Reading a nanobody interface, one variant at a time

The surface this nanobody covers combines helices, an aromatic-rich sheet and neighbouring loops. It belongs to a nuclear transport factor 2 family protein from Halomonas. All structures and changes in binding described here are predictions, not measurements.

Target: MVRDQRALIDQYVNAYNAFDIEGMLAPLHDDVEFSSVRRGERNAHVRGQTQFRHLAEHAKRLFSSRQLRVLRYDLDQTPASVDVRFCGVLEFDMPDGPRQGETVEFEGRSEFTFQEGLIRRIIDIS

Starting nanobody: QVQLVETGGGLVQPGGSLRLSCTASGFDFNSLLFTWYRQAPGKQRELVAVILVLYGLTNYTDSVRGRFTISRDNTKNMVYLQMNSLKPEDTAVYYCNVDRNDSWGQGTQVTVSS

The predicted pose of the binder on its target:
Amino acid sequence: MVRDQRALIDQYVNAYNAFDIEGMLAPLHDDVEFSSVRRGERNAHVRGQTQFRHLAEHAKRLFSSRQLRVLRYDLDQTPASVDVRFCGVLEFDMPDGPRQGETVEFEGRSEFTFQEGLIRRIIDIS
Amino acid sequence: QVQLVETGGGLVQPGGSLRLSCTASGFDFNSLLFTWYRQAPGKQRELVAVILVLYGLTNYTDSVRGRFTISRDNTKNMVYLQMNSLKPEDTAVYYCNVDRNDSWGQGTQVTVSS
Repeated sequence: MVRDQRALIDQYVNAYNAFDIEGMLAPLHDDVEFSSVRRGERNAHVRGQTQFRHLAEHAKRLFSSRQLRVLRYDLDQTPASVDVRFCGVLEFDMPDGPRQGETVEFEGRSEFTFQEGLIRRIIDIS
Repeated sequence: QVQLVETGGGLVQPGGSLRLSCTASGFDFNSLLFTWYRQAPGKQRELVAVILVLYGLTNYTDSVRGRFTISRDNTKNMVYLQMNSLKPEDTAVYYCNVDRNDSWGQGTQVTVSS
């Protein structure tokens, strides 16, 4: 069970890093739910593989390279969670900040819920 | 493609407030990058505020930091710019953009004058 959960998370993360949208969808439940939360406010929410695909397509245009690295797995709890470090090369300018072609890095946390041996819910928290 | 409509501009006195709205339609379902730009007469368009939804990141040019707030309505494809403590140097046409779309709206004029 825990090994299966880790394998699903790793499959998702590896596909994300490869810009592989279909690889990201493969470990997801048909009725997957995704949310992005910043300081307690939900900034994005999609449900189902079709909406998730569209979100992922938009997201891959924001960086010319990206890497999400898992720092720690906490799989003995519900929901399961991972601490991550993101590193990406921007495709756009930030005001008075990193420009296109420059690297941004930050840490975050993702929570995962599983159903029928697939990822049912992902919450990205930062 | 993407159609952008900016509203909410107007004439205000220094110290006043305005809330700009941006409506986007077309290919921007679940857009992740929202920006506000402004252009004063005779100047280049400058980036004012950005929100990167995926990681909850916002940033502002220094001249507006602490006075302006970019936000998004998660249930609608709408973006806002709350502008407080307005100054004459904030006078400009304000434009929004989503996901670095190549098309621009007409913008909304903000004039800060006594």

Numbering runs sequentially along each chain, not by an antibody scheme. Mutations are always in the binder, and each variant is compared with the baseline, the best design so far.

What does L32F+L33F+Y55F+G56E, in CDR1 and CDR2, do to the starting design?

Result: Predicted affinity decreases. Originally, binder Leu32 and Leu33 meet target Leu62, while binder Tyr55 and Gly56 hydrogen-bond to target Tyr16 and Arg38, respectively. The variant cannot be placed reliably, so the cause stays unknown.

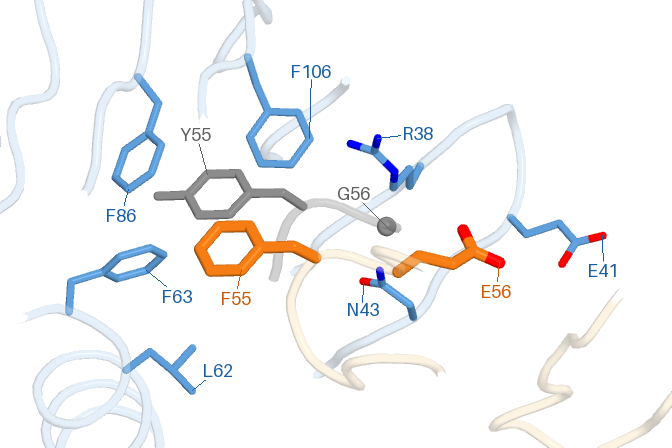
Y55F and G56E near target Arg38, Phe63 and Phe106, with old side chains gray, new ones orange and target residues blue. Here and below, any dashes link polar atoms that lie close in one sampled model; a bond that most other predictions lack is treated as absent in the text.

How does V50Y+Y55N+D99Y+R100K, in CDR2 and CDR3, fare?

Result: It comes out behind in the prediction. The replaced residues contact target Met94, Tyr16, His58 and Glu91, among others, but again no trustworthy binding geometry shows what becomes of those contacts.

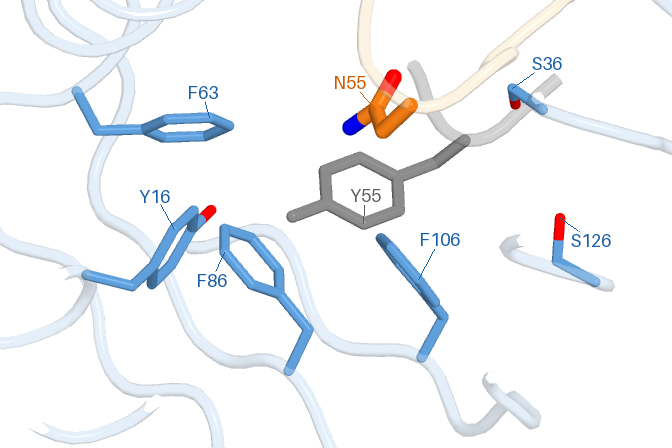
Y55N near target Tyr16, Phe63 and Phe86.

What follows from V50L+V53Q+L54Y+N59M, all in CDR2?

Result: Predicted affinity is about unchanged, and the baseline stays. The binder repositions, with its residue 50 leaving target Met94 and Pro95 for Leu90 and Phe92. Binder Gln53 hydrogen-bonds to the target Asn43 backbone, Tyr54 retains target Phe34, and Met59 trades a bond to target Pro95 for contact with Glu102.

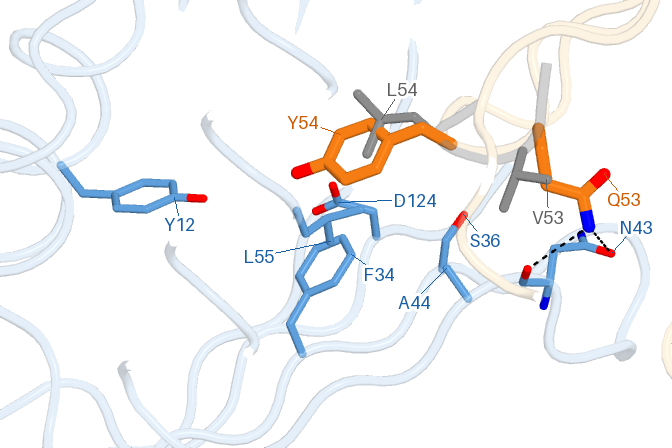
L54Y and V53Q near target Phe34, Ser36 and Asn43.

What happens when N30G removes a CDR1 side chain?

Result: A predicted gain makes this the baseline. Binder Asn30 rests against target Val46, whereas glycine only grazes His54 and His58, and binder Phe29 takes over Val46. Glycine may let the loop settle more comfortably.

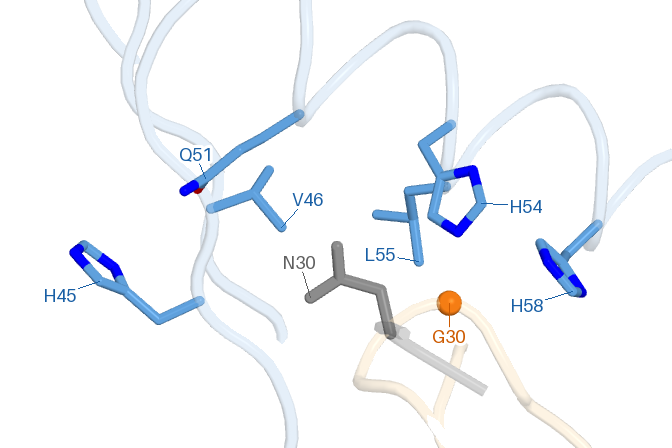
N30G near target Val46, His54 and His58.

And G30P at the same position?

Result: Predicted affinity decreases. Proline takes target Val46 from binder Phe29, and binder Asn59 loses its hydrogen bond to the target Pro95 backbone. The position appears to favor flexibility or minimal bulk.

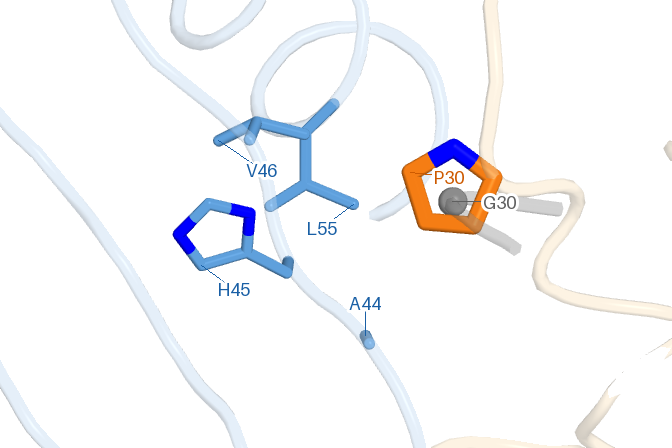
G30P near target Val46 and Leu55, with the old binder overlaid on the new pose.

What does N59M in CDR2 do alone?

Result: The variant comes out behind in the prediction. Methionine reaches target Met94, Pro98 and Val104 but gives up asparagine's bond to the Pro95 backbone, and binder Thr61 loses its bond to target Asp96. Nonpolar contact seemingly fails to repay these losses.

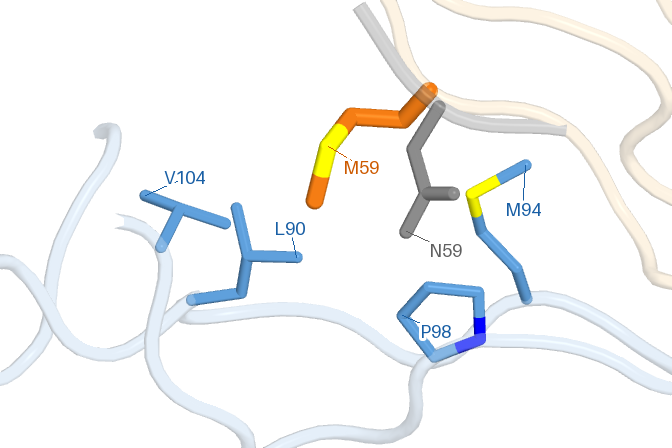
N59M near target Met94, Pro98 and Val104, with the old binder overlaid on the new pose.

How does L32T, a smaller, more polar CDR1 residue, compare?

Result: Predicted affinity increases greatly, giving a new baseline. Threonine keeps target His58 and Ala59 but releases Leu55 and Leu62. Binder Val53 now reaches target Leu55 and Phe34, binder Leu54 moves from target Phe34 to Phe63, and binder Tyr55 loses its bond to target Tyr16. The shorter side chain plausibly makes room for CDR2 to reseat.

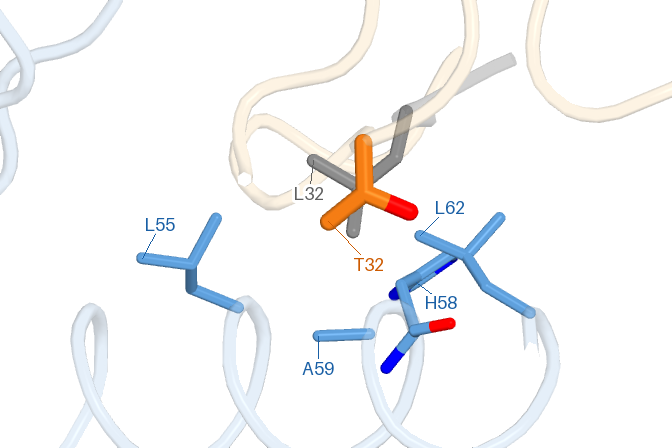
L32T near target Leu55, His58, Ala59 and Leu62.

What is the effect of L54M in CDR2?

Result: There is a predicted loss. Both side chains lie against target Phe63, Phe86 and Phe106, so the contacts do not explain it. Branched leucine may fit this aromatic cluster better than flexible methionine.

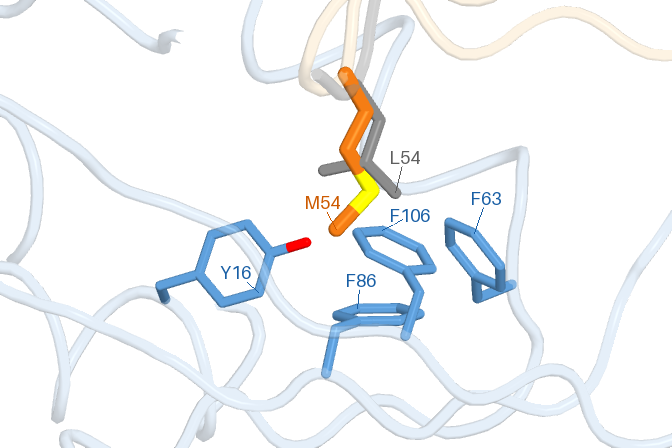
L54M near target Phe63, Phe86 and Phe106.

What about F29Q in CDR1?

Result: The prediction is essentially level, leaving the baseline in place. Binder Phe29 by now touches target Gln51 and His54, and glutamine keeps only Gln51. An aromatic ring seems dispensable here.

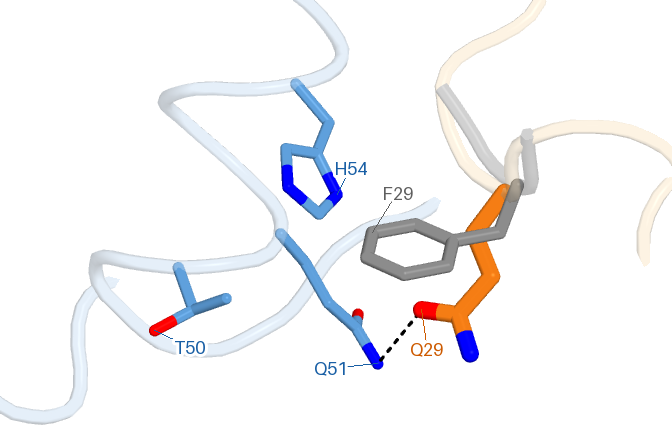
F29Q near target Gln51 and His54.

How does F27Q+F29P+F34G+V53T, spanning CDR1 and CDR2, fare?

Result: It comes out ahead in the prediction and becomes the baseline. Binder positions 27 and 34 have no stable target contact before or after, and Pro29 keeps target Gln51. Binder Thr53 releases target Leu55 but retains Phe34, Ala44 and a backbone bond to Ser36, while binder Asp99 gains a hydrogen bond to target His58. No single mutation can be credited.

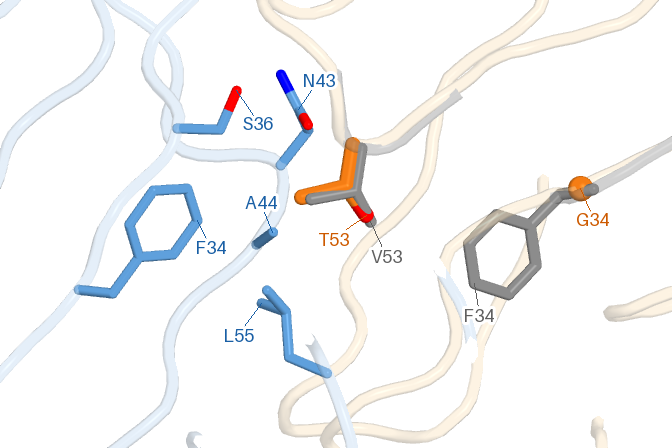
V53T and F34G, with target Phe34, Ser36 and Ala44.

What does L33P do in CDR1?

Result: Predicted affinity decreases sharply. Leucine bridges target Leu62 and Phe92, but proline reaches only Leu62, and binder Asp28 loses target His54 and His58. Proline probably both shortens the hydrophobic reach and distorts the loop.

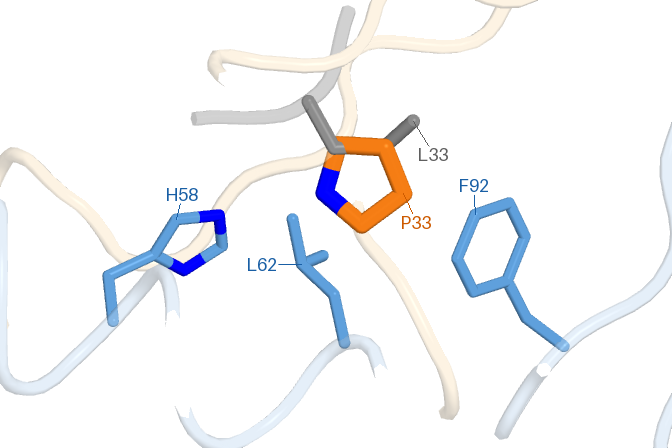
L33P near target His58, Leu62 and Phe92.

What if T53S removes a methyl group from CDR2?

Result: The predicted loss is large. Serine gives up target Phe34, Ala44 and the backbone bond to Ser36, and binder Leu54 slips from target Phe63 to Phe34. Threonine's methyl likely helps hold this arrangement of the loop.

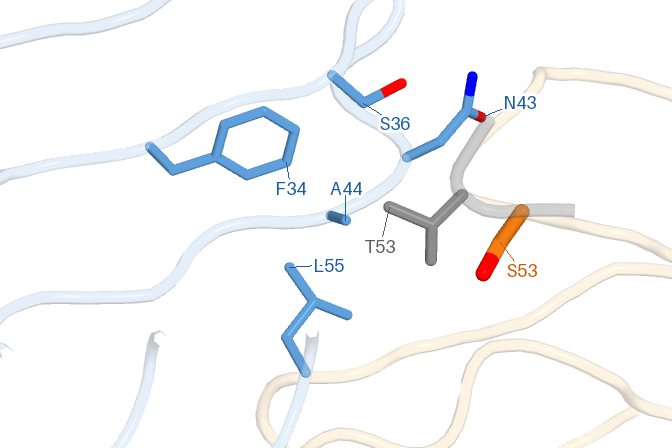
T53S near target Phe34, Ser36 and Ala44.

Where does L54M+Y55F+G56P+N59I leave CDR2?

Result: The variant finishes far behind in the prediction. Binder Met54 leaves the aromatic cluster for target Phe34 and the Leu55 helix, while Ile59 trades target Pro95 for Pro98. Binder Phe55 lacks tyrosine's hydrogen bond to target Ser110, and Pro56 loses glycine's backbone bond to target Ser36. Any of these could contribute.

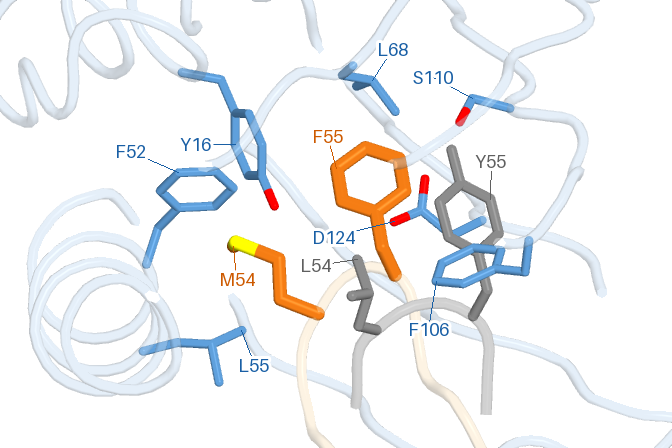
Y55F and L54M near target Leu55, Phe106 and Ser110.

How does L54Q, a polar CDR2 substitution, compare?

Result: Predicted affinity decreases. Glutamine hydrogen-bonds to target Tyr16 and keeps Phe63 and Phe86, but loses Phe106. The new bond probably does not cover the cost of burying an amide among aromatic rings.

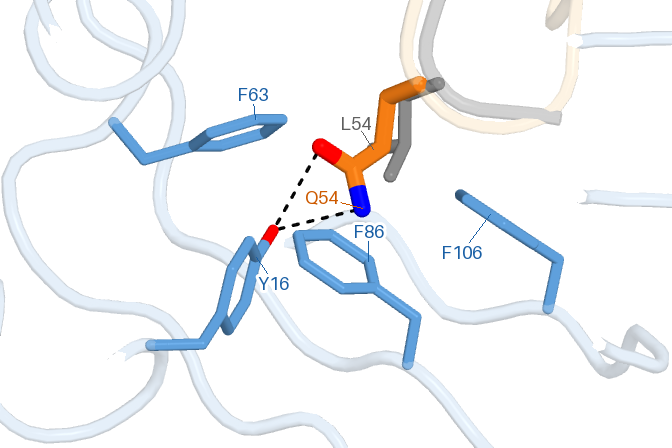
L54Q near target Tyr16, Phe63, Phe86 and Phe106.

What comes of T32V+Y55R+T58E+R100Y, across all three CDRs?

Result: A large predicted loss follows. New salt bridges join binder Arg55 to target Asp124 and binder Glu58 to target Arg38 and Arg39. However, binder Tyr100 lacks arginine's bond to the target Glu91 backbone, and binder Val32 touches target Leu55 and Leu62, as the original leucine does. Their separate effects are unresolved.

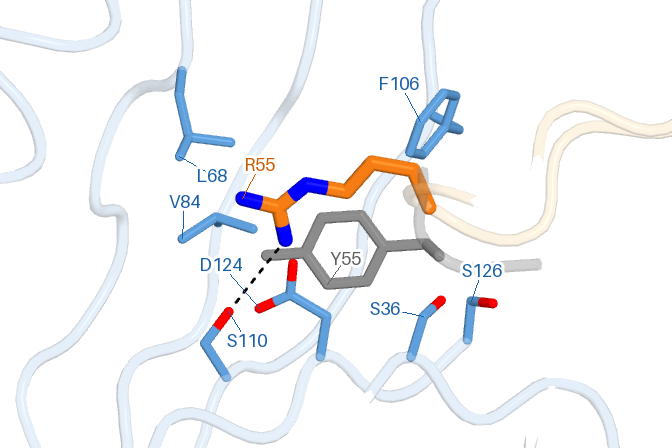
Y55R near target Phe106, Ser110 and Asp124.

What does T58Y do in CDR2?

Result: Predicted affinity decreases steeply. Threonine only brushes target Arg38, and tyrosine only brushes Met94, yet the binder moves, pulling its Thr32 off target His58 and Ala59 and its Thr53 off target Phe34. The bulky ring may not fit the earlier orientation.

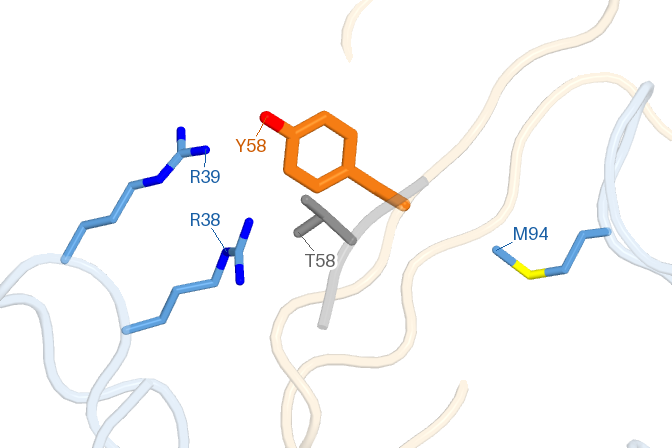
T58Y near target Arg38, Arg39 and Met94.

And Y55R by itself?

Result: It lands far behind in the prediction. Binder Tyr55 lies across target Val84, Phe106, Gly108, Arg109 and Asp124 and hydrogen-bonds to Ser110. Arginine forms a salt bridge with Asp124 but loses Val84, Gly108, Arg109 and Ser110. Charge pairing appears a poor substitute for the ring's broad fit.

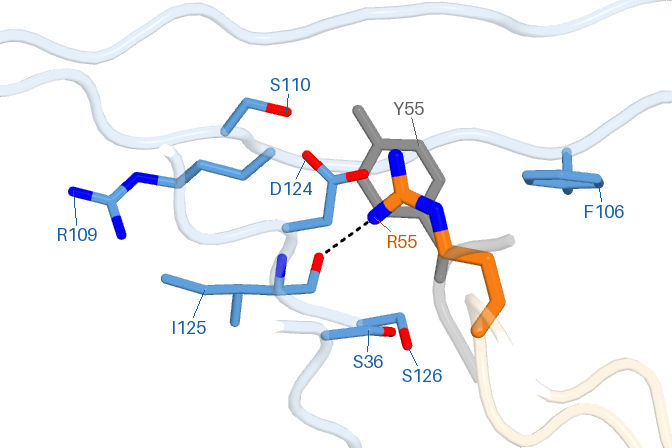
Y55R near target Arg109, Ser110 and Asp124.

What is the outcome of G30S+L54R+D99L+R100K, touching each CDR?

Result: There is a large predicted loss. Binder Arg54 abandons the aromatic cluster to pair with target Asp124, while Ser30 makes little contact. Binder Leu99 trades a bond to target His58 for contact with Arg61 and Phe92, and Lys100 has no lasting partner. The loss cannot be pinned on one mutation.

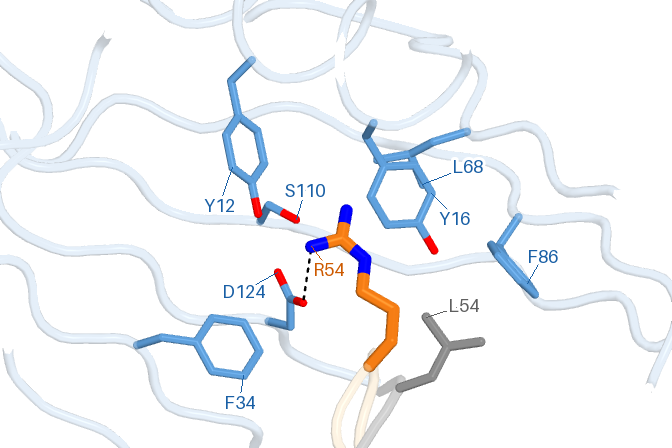
L54R near target Tyr16, Phe86 and Asp124.

The best design overall carries F27Q+F29P+N30G+L32T+F34G+V53T. It comes out far ahead of the start in the prediction, with a confidently modelled interface.

Final nanobody: QVQLVETGGGLVQPGGSLRLSCTASGQDPGSTLGTWYRQAPGKQRELVAVILTLYGLTNYTDSVRGRFTISRDNTKNMVYLQMNSLKPEDTAVYYCNVDRNDSWGQGTQVTVSS

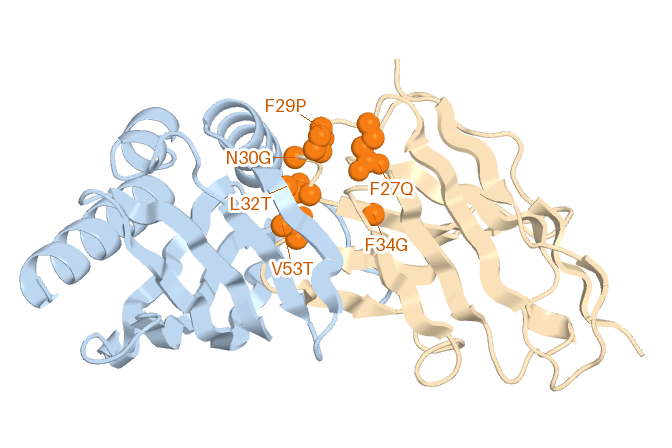
The final complex, with the target pale blue, the binder pale orange and side chains that differ from the start as orange spheres.

For this target, the predictions favor a closely fitted CDR2. Binder position 53 suits threonine against target Phe34 and Ala44, position 54 suits leucine among target Phe63, Phe86 and Phe106, and position 55 suits tyrosine lying across the sheet and bonding to target Ser110. In CDR1, they favor glycine at 30, compact threonine at 32 and leucine at 33, spanning target Leu62 and Phe92.

Around that core, binder Asn59 is preferred over methionine. Binder Gly56, Asp99 and Arg100 hydrogen-bond to target Ser36, His58 and Glu91, respectively, though none is tested alone. The predictions argue against proline at binder positions 30 and 33, serine at 53, a bulky ring at 58, and trading the close fit at 54 or 55 for a new hydrogen bond or salt bridge.